The binder covered an arginine-rich helix and the adjoining loop on the FAD assembly factor SdhE, a patch with a tryptophan at its centre. Every structure and binding outcome here came from computation rather than experiment.

Target sequence: MQPEYSVDPTTDSSVKTHQSDPANRARLRWRARRGLLENDLILTRFLDAHEEELTDEEVDALTRLLDLADNPLMDLLLGRAEPEGEVDLPHVRALVARLRQA

Starting binder: SNYELEKIKQIIIKILKKDVKKDTDEEMYSKIFFYYKILLKKGYSKQDAINVMDDVTTVLVAIKAQ

Here is the predicted structure of the unmutated complex.
């Protein structure tokens, strides 16, 4: 995948999004299957409901969260911690809020 | 990107394709992540491991859809 996405597109704009390609959706899925049951359940439910409508900004946010180790990610998803350091970004915080509602 | 990674990619595809039609999507994705972690333990960069496993995923999804 290209390292620099255009983060301009919307879900229904004239510009193709990351999520318009089924292969890209599957690639996000495997990165989300981490082998820790609580994280896997939350991420799978969220993607089952929302994967086709995620904007490129939301995909970037999720990709950053998926780079975390399993326990820090679980703490964020369960509301035990807030984003810090490299993931303390507005679009990441917005996605965490969405994931907590899933 | 190099000959070694291409060989490893083809080996992983050969292993995972055996069960891909019987696997649920979730089982398939879990196996893919497992091999991604193996590549990291072997010392490959995160980017190289992701690139390999993204390519593996593309092949397996196509096979599963058949």
């Amino acid at each position: 995948m290209q390292p620099e996405y255009s983060v301009d597109p919307t879900t229904d704009s004239s510009v193709k999004t990351h999520q318009s390609d089924p292969a890209n959706r599957a690639r996000l899925r495997w990165r989300a299957r981490r082998g820790l049951l609580e994280n896997d359940l939350i991420l799978t439910r969220f993607l089952d409901a929302h994967e086709e409508e995620l904007t490129d900004e939301e995909v970037d946010a999720l990709t950053r969260l998926l780079d975390l180790a399993d326990n820090p990610l679980m703490d964020l998803l369960l509301g035990r911690a807030e984003p810090e350091g490299e993931v303390d970004l507005p679009h990441v915080r917005a996605l965490v809020a969405r994931l907590r509602q899933a | 990107s190099n000959y070694e990674l291409e060989k490893i990619k083809q080996i992983i595809i050969k292993i995972l394709k055996k069960d891909v039609k019987k696997d649920t999507d979730e089982e398939m994705y879990s196996k893919i992540f497992f091999y991604y972690k193996i590549l990291l333990k072997k010392g490959y960069s995160k980017q190289d491991a992701i690139n390999v496993m993204d390519d593996v995923t593309t092949v397996l999804v196509a096979i599963k859809a058949q």

Binder helices 2 and 3 surrounded target W30, with Y29, I32, F33 and Y36 coming from helix 2 and I50, M53 and T57 from helix 3. Binder D54 and T57 hydrogen-bonded to that tryptophan, and binder K46 formed a salt bridge with target D67. Each mutant was compared with the parent sequence, meaning the best design up to that point.

With F33Y/T58W, the binder's predicted hold on the target loosened. Binder Y33 kept the phenylalanine's contacts with target W30, R33 and R34, while W58 on helix 3 traded a hydrogen bond to target R27 for packing against P22 and A23. Depriving that arginine of a polar partner may have hurt, though the added hydroxyl at 33 could also have mattered.

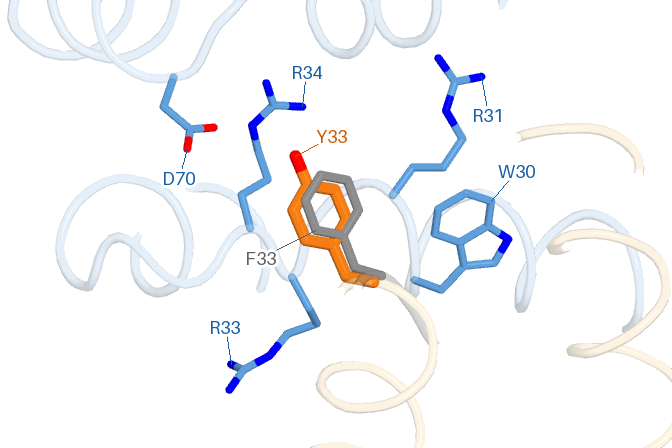
F33Y, with the old side chain gray, the new one orange, and target residues including W30, R33 and R34 blue. The close-ups each come from a single predicted structure, whose polar contacts are dashed; the discussion ignores those that don't recur across predictions.

With E26D/T58D in place, the binder was predicted to bind better. On helix 2, the shorter D26 gave up salt bridges to target R29 and R33 and simply rested against R33, but it also escaped the like charge of target D48. Binder D58 turned the hydrogen bond with target R27 into a salt bridge, while binder T57 lost its hydrogen bond to target W30. Better charge matching at either site may explain the gain. This became the parent sequence.

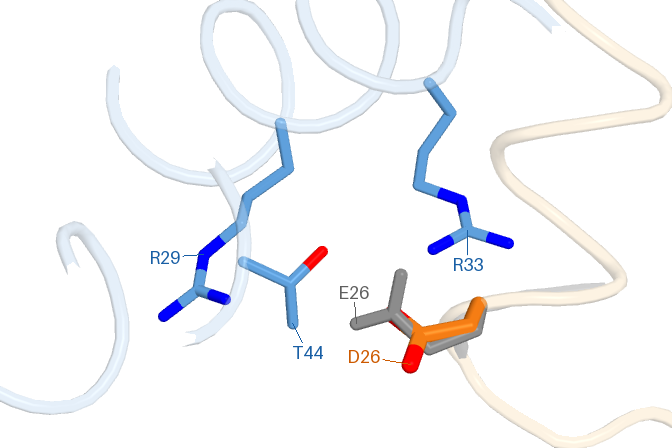
E26D beside target R29, R33 and T44.

As for F33L/D54P, modelled binding suffered badly, and no reliable complex emerged. In the parent sequence, F33 lay against target W30, R31, R33 and R34, and D54 touched target R27 while hydrogen-bonding to W30. Leucine offers no flat ring, and proline cannot make that bond and tends to break helices, so either could have been responsible.

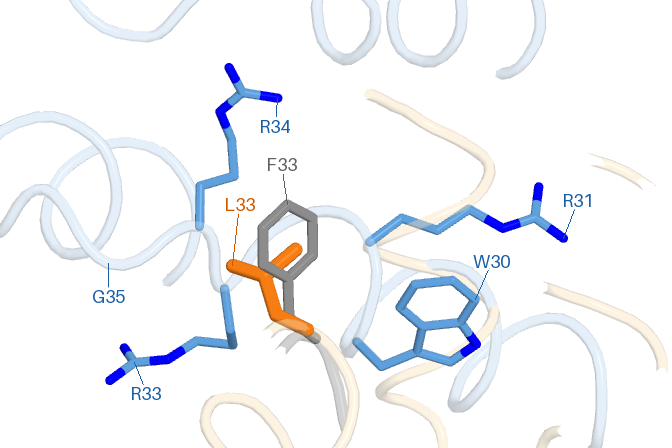
F33L overlaid on the parent pose, near target W30, R31, R33 and R34.

Y29E/D54Y greatly loosened the computed hold. Binder E29 still touched target R29 and W30 but no longer A26 or R33, and binder Y54 hydrogen-bonded to target R31 instead of W30. The binder shifted, pulling its F33 and I50 off target W30, which suggested that the pocket around the tryptophan had come apart.

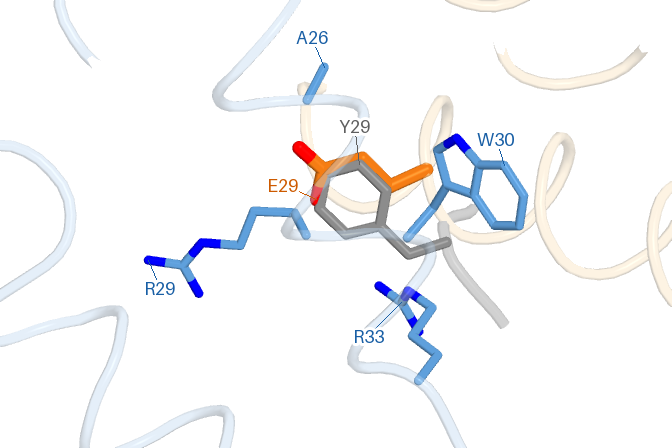
Y29E with target A26, R29, W30 and R33.

The I50N/D54E mutant was expected to bind far worse and could not be placed with confidence. Binder I50 had packed against target W30 and R31. Asparagine probably made that wall too polar, and the longer glutamate may have misplaced the carboxylate that bonded to the tryptophan.

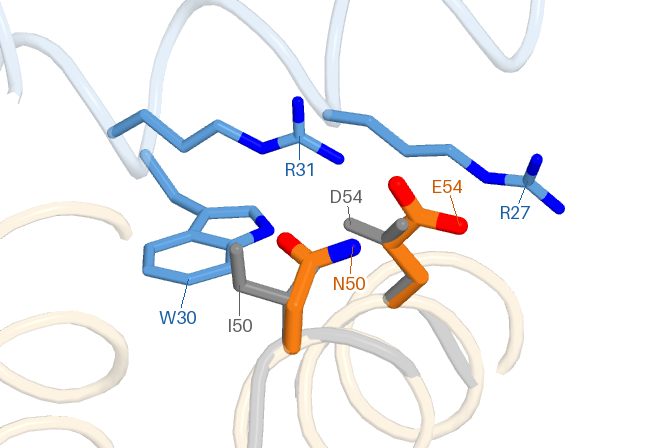
I50N/D54E superimposed on the parent pose, with target R27, W30 and R31.

Predicted binding also fell sharply with D54Y/D58R, which gave no dependable arrangement. Both aspartates had contacted target R27, D58 through a salt bridge. Removing them and adding a positive charge plausibly turned attraction into repulsion.

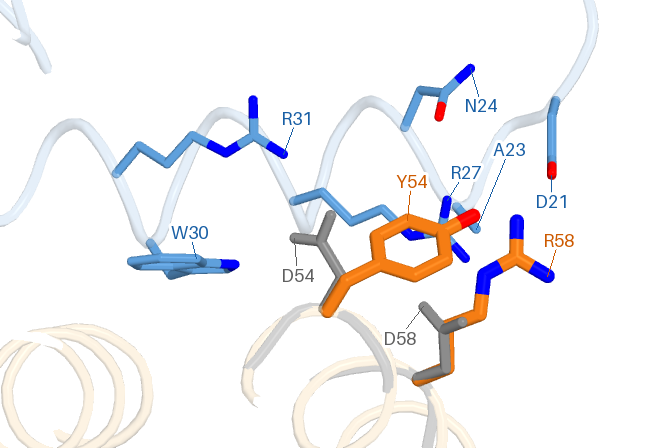
D54Y/D58R on the parent pose, near target A23, R27, W30 and R31.

With D26W/Y29L, the modelled grip weakened drastically, leaving the binder's position uncertain. Binder Y29 had spanned target A26, R29, W30 and R33, a breadth leucine would struggle to match. Tryptophan may also have been too bulky where the small D26 had met target R33.

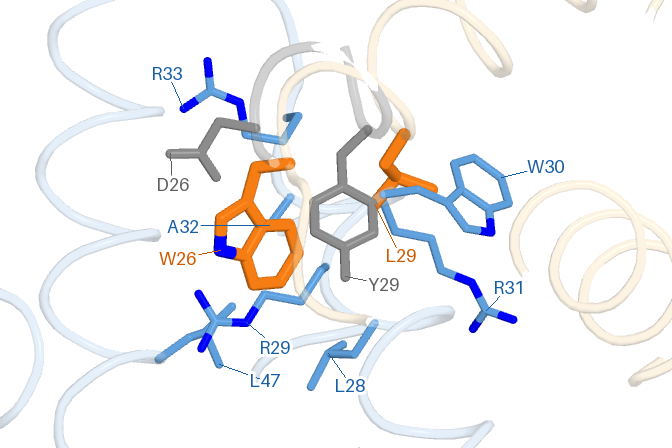
D26W/Y29L laid over the parent pose, with target R29, W30 and R33.

Carrying Y29H/S30A, the binder was predicted to bind worse. The smaller H29 ring lost target A26, while binder A30 packed against target R33, which the serine had only grazed. Binder T57 regained its hydrogen bond to target W30, but binder F33 lost target R31. The reduced aromatic coverage may have outweighed the gains.

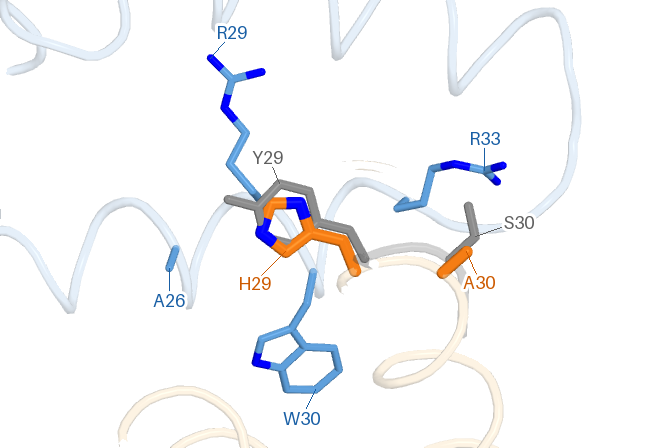
Y29H/S30A against target A26, R29, W30 and R33.

For D26Y/M53I, computed binding suffered heavily, with no convincing docking. Flexible binder M53 had lain against target W30, where a branched isoleucine might fit poorly. Position 26 again received a large ring beside target R33, so the cause stayed ambiguous.

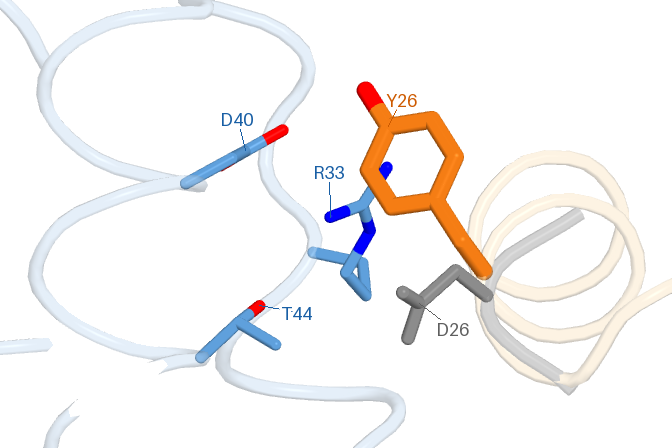
D26Y overlaid on the parent pose, beside target R33, D40 and T44.

D26E/V61K made the predicted hold much looser, and no trustworthy complex formed. Binder D26 had rested on target R33, and V61 on helix 3 had only brushed target A26. The starting binder had docked with glutamate at 26, so a lysine near this positive surface seemed the likelier problem, though it was never tested alone.

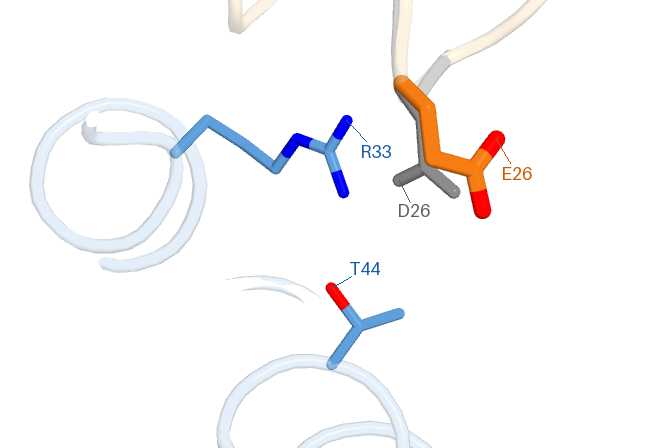
D26E on the parent pose, with target R33 and T44.

With D19N/Y29W, the binder was expected to bind better. Binder W29 touched target A26, R29, W30 and R33 just as tyrosine had, and its larger ring may have covered them more fully, since aromatic faces pair well with arginines. Position 19 on binder helix 1 made no lasting target contact before or after, but an indirect contribution could not be excluded. Both substitutions passed into the parent sequence.

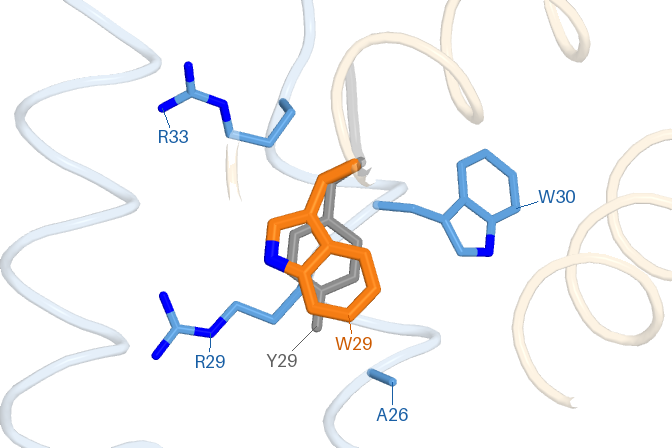
Y29W among target A26, R29, W30 and R33.

In the case of W29Y/D58T, modelled binding dropped steeply. Binder Y29 kept the same neighbours with a smaller ring, and T58 offered target R27 a hydrogen bond in place of the salt bridge. These reversions supported the value of W29 and D58 as a pair without separating their effects.

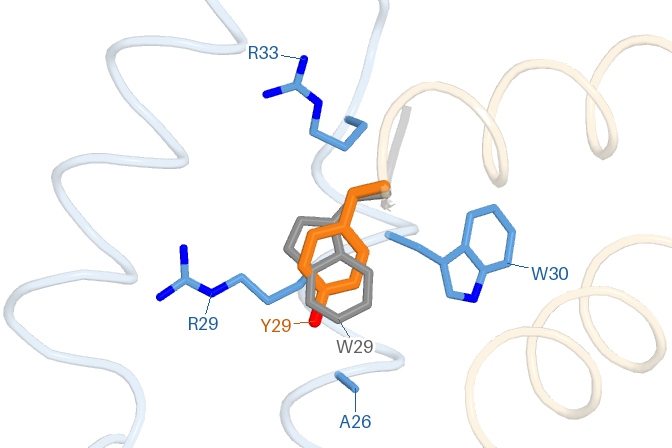
W29Y facing target A26, R29, W30 and R33.

W29V/I32F slackened the computed hold severely, and the binder found no reliable placement. Valine could hardly replace the broad contact of binder W29, and phenylalanine may have crowded target W30 where binder I32 had fitted against it.

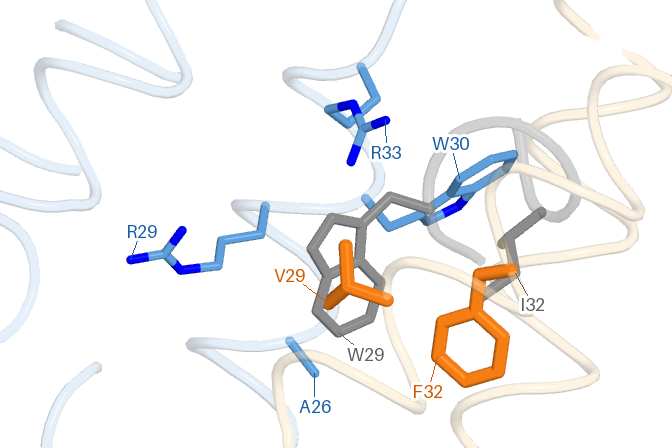
W29V/I32F with target A26, R29, W30 and R33.

With F33D/Y36E, the binder was predicted to bind far worse, with no well-defined complex. Both binder rings had lined the pocket for target W30. Acids might look attractive beside so many arginines, but here they probably stripped away nonpolar surface that the tryptophan needed.

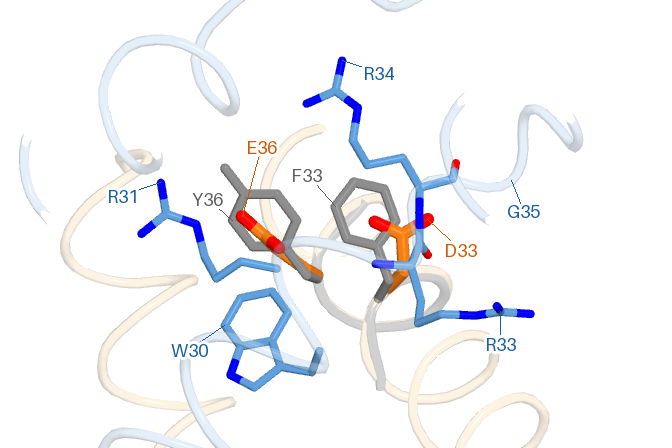
F33D/Y36E superimposed on the parent pose, near target W30, R31, R33 and R34.

As for W29Q/Y36V, expected binding suffered greatly and the docking was uncertain. Both original side chains had touched target W30, and neither a polar glutamine nor a short valine was likely to reproduce their aromatic packing.

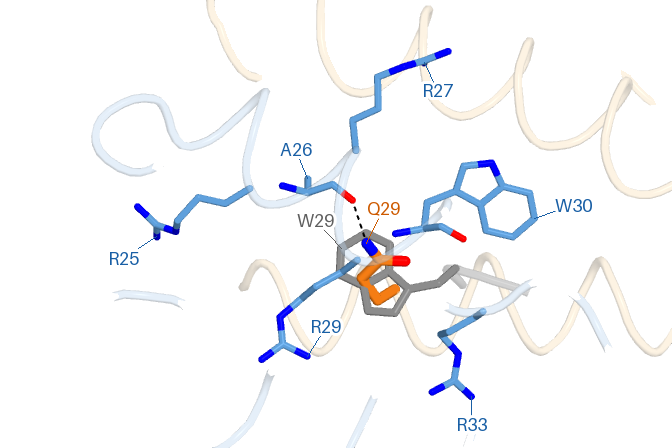
W29Q beside target A26, R29, W30 and R33.

With Y36H/D58E, the predicted hold loosened a great deal. Yet binder H36 still touched target W30, and binder E58 kept the salt bridge to target R27. Target R31 gained a salt bridge from binder D54 and lost its contact with binder F33. These modest changes did not explain so large a drop.

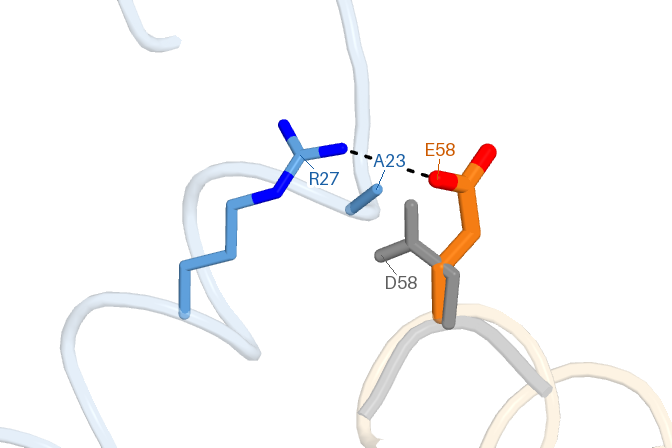
D58E next to target A23 and R27.

The W29Y/I50K mutant was modelled as binding far worse and had no credible pose. Tyrosine at 29 shrank the ring but had docked in earlier designs. That cast suspicion on the lysine, which replaced a nonpolar contact with target W30 by a positive charge near arginines, although its effect was not isolated.

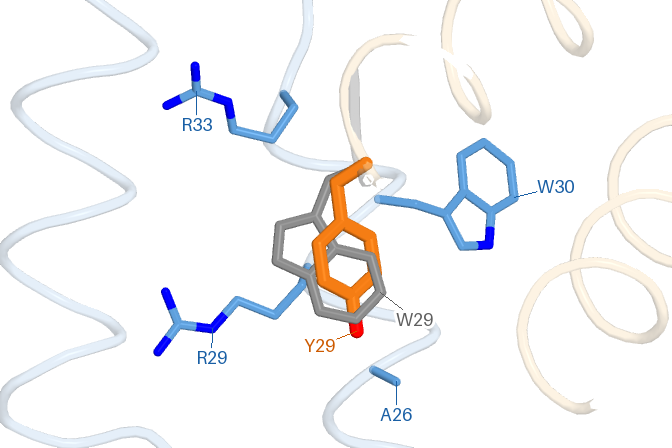
W29Y laid over the parent pose, with target A26, R29, W30 and R33.

The best design overall carried D19N/E26D/Y29W/T58D. It had a confidently modelled interface and was predicted to bind far better than the starting binder.

Final sequence: SNYELEKIKQIIIKILKKNVKKDTDDEMWSKIFFYYKILLKKGYSKQDAINVMDDVTDVLVAIKAQ

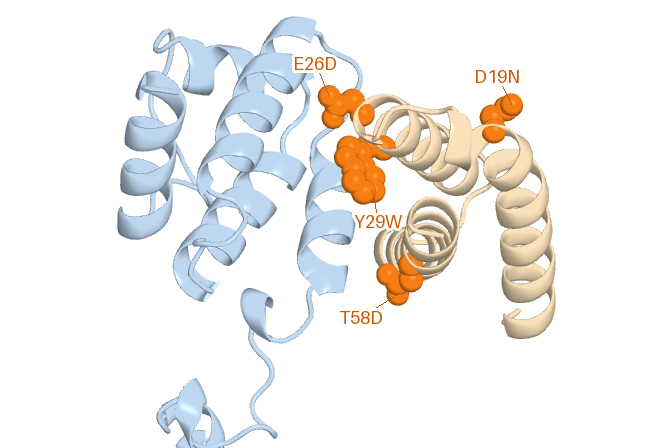
The whole final complex, with the target pale blue, the binder pale orange and side chains that differ from the start as orange spheres.

The predictions favored a largely nonpolar pocket around target W30, built from binder I32, F33, Y36, I50, M53 and T57, with D54 supplying a hydrogen bond. They preferred broad aromatics where the tryptophan met its neighbouring arginines, namely tryptophan at binder position 29 and phenylalanine at 33. At the rim, the best arrangement had short acids at binder positions 58 and 26, facing target R27 and R33 respectively. It also kept binder S30 hydrogen-bonded to target R33 and binder K46 paired with target D67.

The predictions disfavored smaller side chains at binder position 29, polar or charged replacements in the pocket wall, bulky rings at 26, replacement of D54 or D58, and new positive charges facing the arginines. Because every mutant changed two positions, these preferences were firmer for the combinations than for any single substitution.